# Minibinder design review: RNA 2',3'-cyclic phosphodiesterase

The target was RNA 2',3'-cyclic phosphodiesterase from Oceanospirillales.

Target sequence: MEIRAFFALALPDAVARWLADHADNLCQYDKHVEVNWVDSESYHLTLCFLGDVSLGQIDRLEAIARAKLADVNSFQVHVNTADYYPISKQLAVVAALSPQDEALSRLNRLMMEIALEAGIEFEEEHFKPHITLGRLPAKNRFIPPQDWPELDLFSLADSVILFQSKPGERGSIYTPLFEISLQDMA

Starting binder: HMLERKERMKREFERQEDEFVAELEQFLEQLPENGGDPAFQAAFKQFMNEFLAFQDELTMFGDQYEN

Here is the predicted structure of the unmutated complex.
């Protein structure tokens, strides 16, 4: 039995609400209703998409992750830009971005090491830390990002979650499989 | 070989996207004549739910399509 899984940071409720308000402002410019806006309860920052994993791999992921993340400190993720860009020939995203964060890049590399030790094959990802707010056809135009409301906030990264992803009635349903707390910064 | 596996996953996502888009076009072609039919409406809703779930996964994987 295999499931679709990914490692991610969940967002503090206040951050998710702020991003939802930001997306609501952007939605006013979607006059032809071409953007499928993500429910704020689904906002997350993906660290590592694993694809199909077995139950045995999940057990190994948890054991390895608890060991390797034991001494990792929590940190602030700076979310200070937003953009829209194509991710395939057919699909573009509207996303909030974290453009420069060494702690986040190190965490991504560590999550990849954990996955490799658990027997999940993938190569180094082109890590672009982002929180997806909406999706639209890649051929469509959206307002230029320079015309968007300002975005400048900090999001505490204090745990890493492995999520299962399943199809639901209005997009994916994300179910936490395990959560690993990071150490306090103080 | 890790590079070959990543390239296979990329091609698989691209193939799946092409299939979803082709099926969407078929639904849209039938919409003027069949849009009022409850069976057609249910099939189209199910398709859109599956397409949305695929798009979620592509978004998590698809940072590799950026230029």

All structures and outcomes here were predicted by computation at the binding interface, and none was measured.

## Along the two helices

Step 1, L52F+G62S, left predicted affinity about the same as in the starting binder. On helix 2, L52 had only grazed target N36, R170 and G171, whereas F52 rested against N36 and R170, and S62 reached target I87. Contacts lost elsewhere, including binder E57 with target F49, may have offset these gains. The start remained the working design.

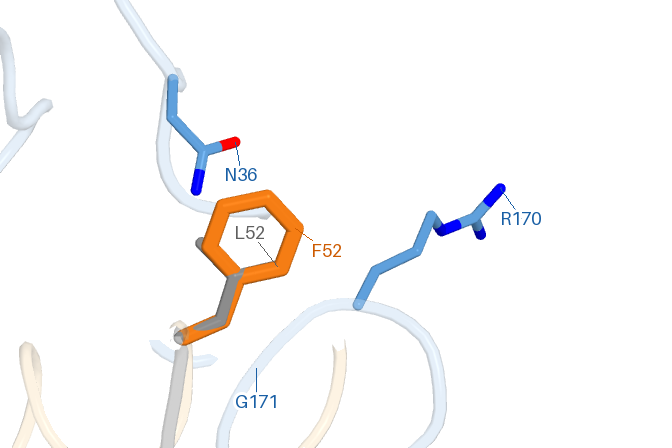
L52F beside target N36, R170 and G171, with the old side chain in gray, the new one in orange and target residues in blue. Here and below, any dashes link polar atoms that lie close in one sampled model; a bond that most other predictions lack is treated as absent in the text.

Step 2, E17R+E57D, was disfavored by the calculation. Binder E17 on helix 1 had hydrogen-bonded to target S88, and E57 on helix 2 had formed a salt bridge with target R4. The variant could not be placed reliably and was dropped. Either the reversed charge or the shorter acid could have been responsible.

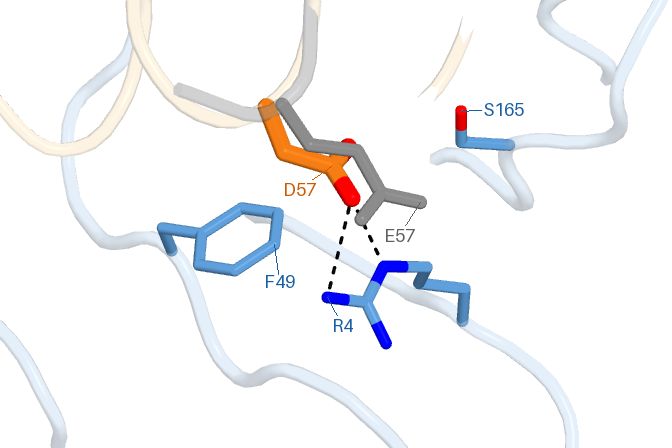
E57D near target R4, F49 and S165.

In step 3, N49G+Q55W increased predicted affinity and gave the new working design. Glycine gave up the contact N49 had made with target E169, while W55 lay against target L91 as glutamine had. A broad indole plausibly covered that leucine better than a polar amide, but the two mutations were not tested separately.

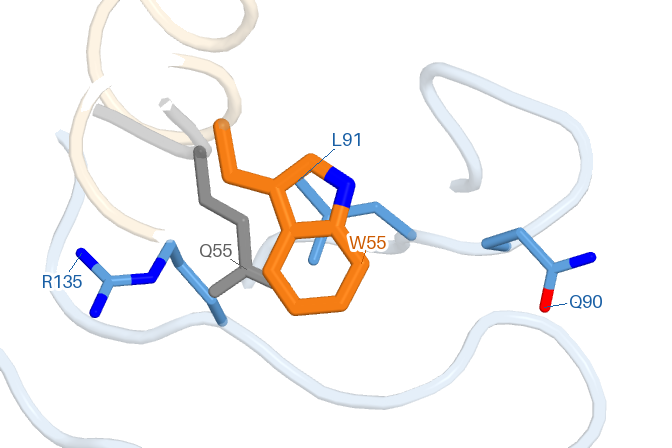
Q55W with target Q90, L91 and R135.

## The end of helix 2 and the N-terminal loop

Step 4 introduced D63F, and the predicted effect was negative. D63 had touched target Y85 and paired with the charge of K128. The phenyl ring spread across target Y85, I87, V93, K128 and H130, and the binder shifted. The wider contact apparently did not repay the lost salt bridge and the rearrangement, so D63 stayed.

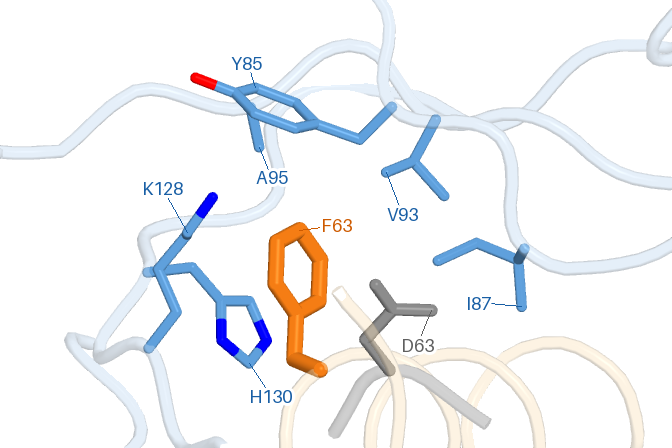
D63F among target Y85, I87, V93, K128 and H130, with the old binder laid onto the new pose.

The D63S+Y65N variant of step 5 underperformed in silico and was set aside. Serine lost the salt bridge to target K128, and asparagine kept none of the tyrosine's contacts with target P86, I87 and S88. Both smaller side chains withdrew from the surface, so either could have carried the cost.

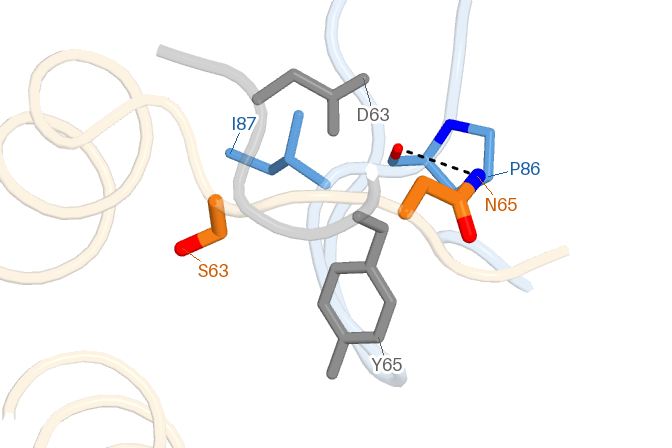
D63S+Y65N near target P86 and I87, with the old binder laid onto the new pose.

Step 6, G49N+Y65N, was computed to be strongly unfavorable. No dependable binding arrangement emerged, and the variant was discarded. Y65N had now appeared in two losing variants, which suggested that the tyrosine mattered, although restoring asparagine at binder position 49 may also have hurt.

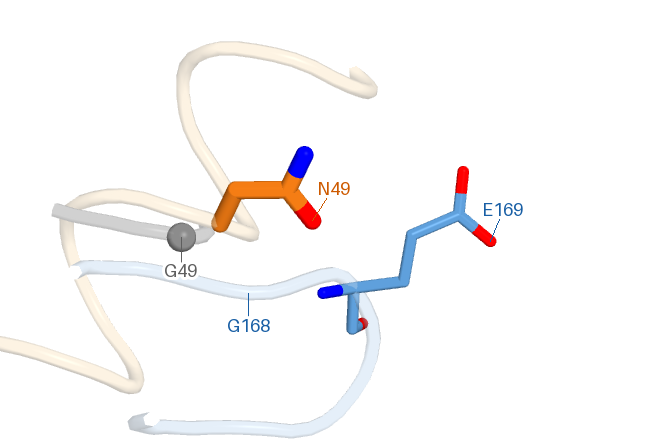
G49N beside target G168 and E169.

Step 7 combined E4T+D63F, which outperformed the working design in silico and replaced it. In the binder's N-terminal loop, E4 had made no lasting contact, but T4 hydrogen-bonded to target E123. The pose shifted, binder R5 bonded to the backbone of target L50 and E121, and F63 settled among target Y85, I87, V93, A95, K128 and H130. Since D63F alone had lost, E4T made the difference in this background, perhaps partly by removing a negative charge near the target's acidic loop. E4T was never tested without F63.

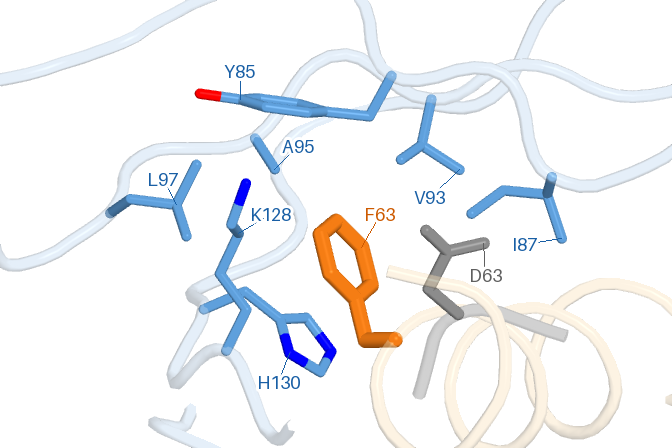
D63F among target Y85, I87, V93, A95, K128 and H130, with the old binder laid onto the new pose.

With Q64V in step 8, predicted affinity decreased. Q64 had hydrogen-bonded to the backbone of target F49 and nestled against F49, F122 and F127. Valine, shorter and without an amide, held no stable contact, and binder R8 lost its salt bridge to target E121. Glutamine was retained, its reach and polar tip both apparently useful.

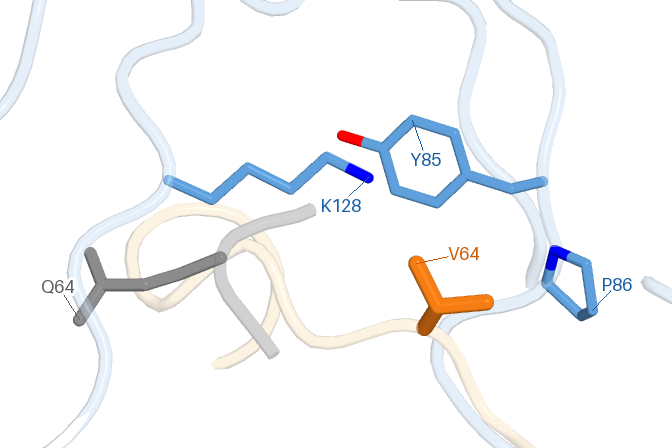
Q64V with target Y85, P86 and K128, with the old binder laid onto the new pose.

## The middle of helix 2

The calculation heavily disfavored step 9, L52D+E57K. L52 had leaned on target N36, R135 and R170, whereas aspartate met only G171. K57 still touched target F49 but lost the salt bridge to R4, which a lysine would be expected to repel. The binder moved, and T4 and R5 lost hydrogen bonds at its N-terminal end. Neither mutation was kept.

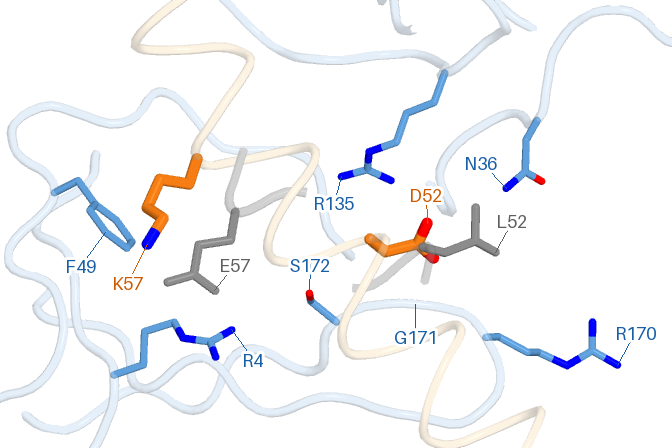
L52D+E57K with target R4, N36, F49, R135, R170 and G171.

Step 10, T4S+W55Q, had a negative predicted effect and was not adopted. Serine preserved the hydrogen bond to target E123 but lacked threonine's packing against it. Glutamine kept target L91 but lost the tryptophan's contact with R135. Each mutation removed nonpolar surface, a plausible cost that could not be divided between them.

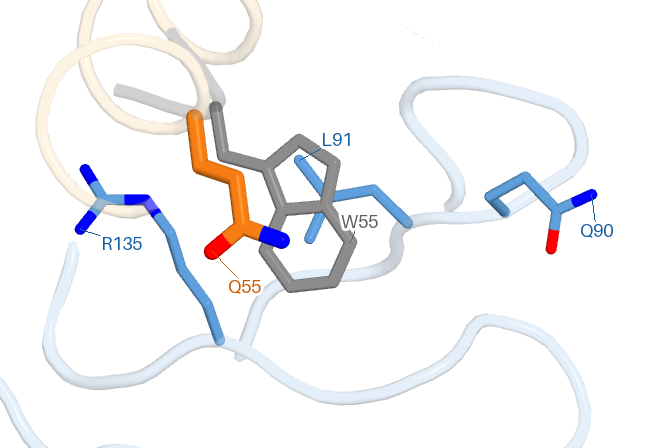
W55Q beside target Q90, L91 and R135.

L58F, in step 11, was computed to be favorable and entered the working design. Leucine had contacted target I87 and L91, while phenylalanine lay over I87 and S88. Binder E17, F51 and F54 now closed around target L91. This fuller packing seemed to outweigh the loss of polar links from binder T4 to target E123 and from binder K6 to target E125.

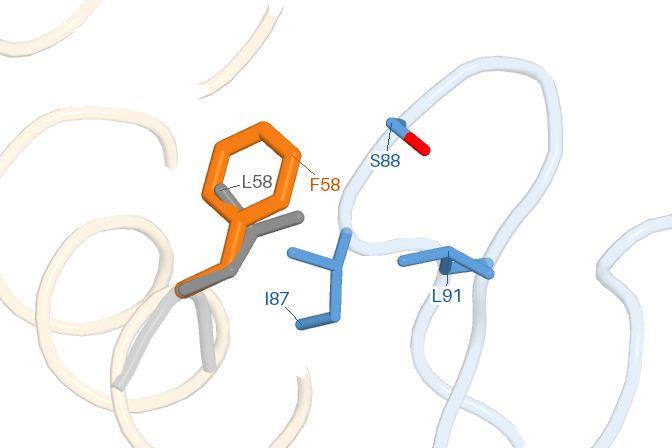
L58F with target I87, S88 and L91.

## The aromatic positions and the C-terminal tail

Step 12, F54D+N67Q, sharply decreased predicted affinity. F54 had covered target L91, and N67 in the binder's tail had hydrogen-bonded to the backbone of target H126. The variant had no trustworthy pose and was rejected. Placing a charge against the leucine seemed the harsher change, though this pair alone could not establish that.

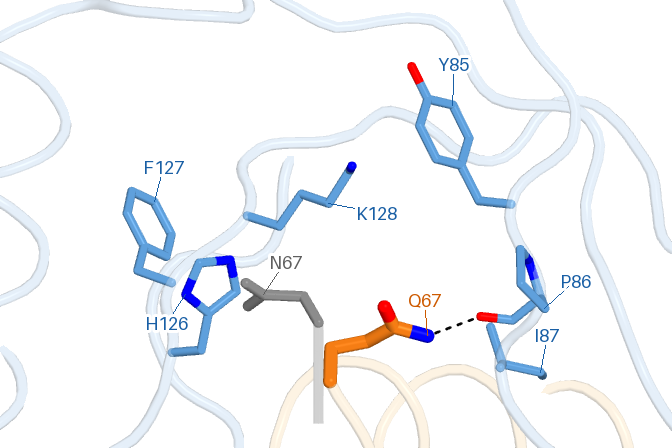
N67Q near target Y85, P86, H126 and K128.

In step 13, K6E+F63R underperformed by a wide margin in silico and was also discarded. K6 had bonded through its backbone to target E123, and F63 had occupied the largely nonpolar patch around target Y85, I87, V93 and L97. The new placement was too uncertain to interpret. Glutamate beside an acidic loop and arginine near target K128 were both possible sources of repulsion.

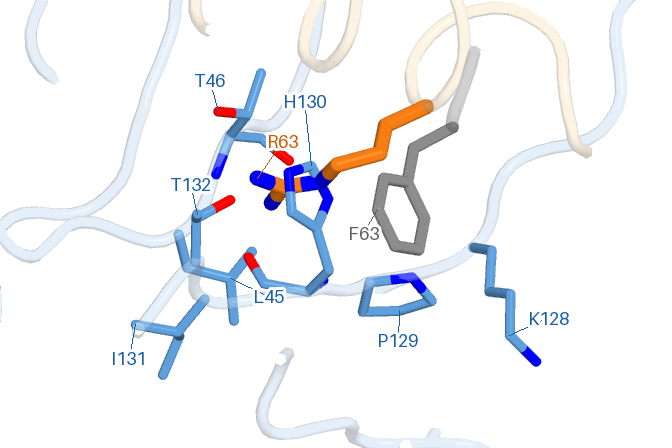
F63R near target T46, K128, H130 and T132, with the variant laid onto the earlier design's pose.

Step 14 brought D18A+N67E, which was computed to be unfavorable. D18 on helix 1 had only brushed target Q90, so alanine gave up little visible contact. E67 lost the backbone hydrogen bond to target H126 and the packing on K128. The tail was the likelier cause, though unproven, and the working design stood.

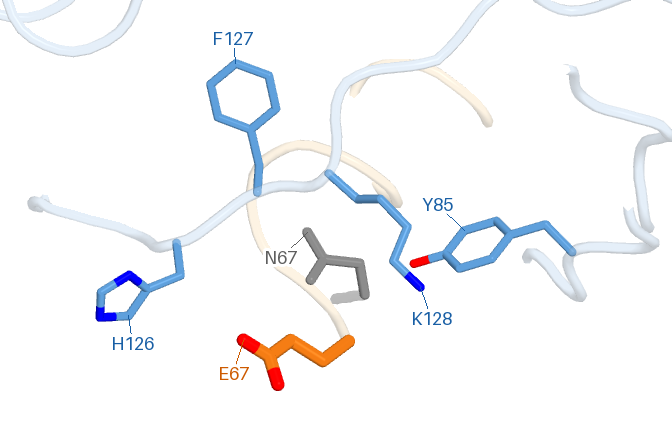
N67E with target Y85, H126, F127 and K128.

For F58V in step 15, the predicted effect was strongly negative. Valine touched target L91 instead of I87 and S88, and binder T4 and R5 lost contacts with the target's acidic loop. F58 stayed. Together with the leucine comparison, this suggested that position 58 benefited from a large side chain able to span target I87 and S88. Valine's lower preference for helices may have added to the cost.

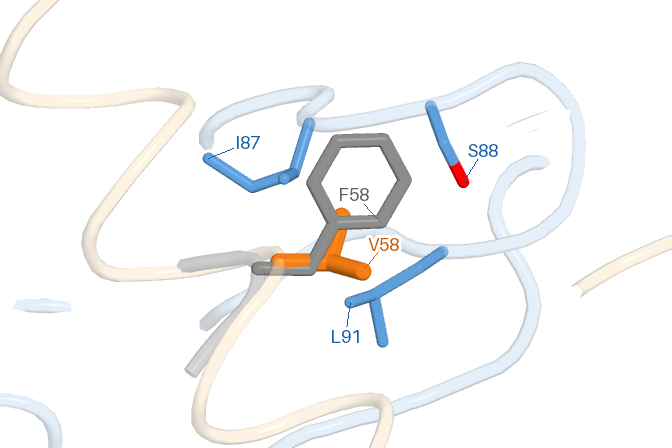
F58V beside target I87, S88 and L91.

Step 16, W55E+Y65W, was strongly disfavored by the calculation. W55 had fitted against target L91, R135 and L136 and hydrogen-bonded to the backbone of A92, while glutamate retained only L91. W65 lost the tyrosine's contact with target F122 and found no steady substitute. Both positions gave up contacts, so neither could take the whole blame, and neither mutation was carried forward.

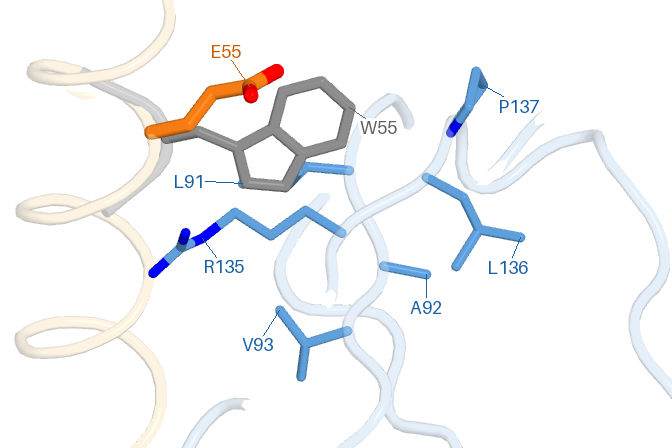
W55E among target L91, A92, R135 and L136.

Step 17 tested N67Q alone, and predicted affinity was essentially unchanged. The longer amide hydrogen-bonded to the backbone of target P86 instead of H126, apparently an even trade, and N67 was kept. This result pointed to F54D as the main cause of the large loss in step 12.

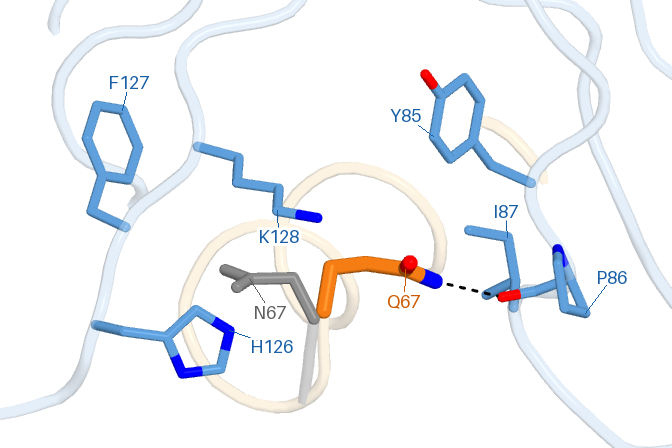
N67Q with target P86, H126, F127 and K128.

## The interface as a whole

The best design overall was the working design from step 11, carrying E4T+N49G+Q55W+L58F+D63F. It far outperformed the start in silico, and its interface was predicted with confidence.

Final binder: HMLTRKERMKREFERQEDEFVAELEQFLEQLPENGGDPAFQAAFKQFMGEFLAFWDEFTMFGFQYEN

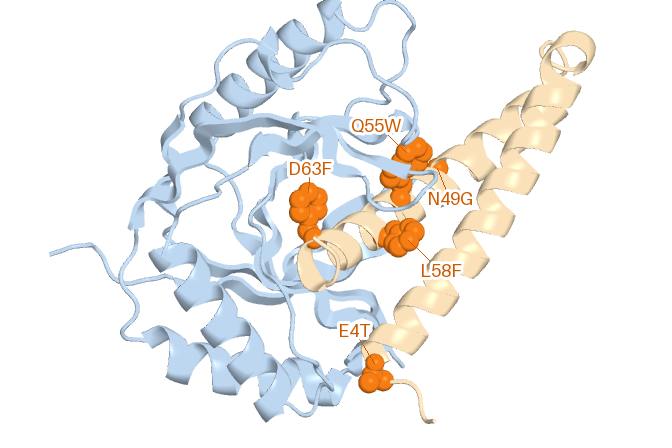
The final complex, with the target in pale blue, the binder in pale orange and side chains that differ from the start as orange spheres.

The predictions favored an aromatic face on helix 2, laid over target I87 and L91. The clearest evidence supported phenylalanine at binder position 58, which beat both leucine and valine, and F54 over an aspartate. W55 combined broad packing with a backbone hydrogen bond, although it was only ever changed alongside another residue. F63 filled the patch around target Y85 and V93, but was favored only together with T4 near target E123, so those positions were best judged as a pair.

Around that face, the favored designs matched polar groups to specific partners. Binder D56, never varied, paired with target R135, and binder E57 with target R4. Q64 reached the backbone of target F49 where valine did not, and position 67 accepted either asparagine or glutamine. Neutral or basic binder residues, T4, R5, K6 and R8, faced the acidic loop around target E121 and E123.

The predictions argued against valine at binder position 58 or 64. They also disfavored every variant that put a charge at position 52, 54 or 55, placed arginine at 63, reversed the charge of K6, E17 or E57, or replaced Y65, though these warnings came from paired mutations. Overall, they favored large nonpolar side chains at the center and complementary polar groups at the edges, with any new contact weighed against what the rest of the binder lost.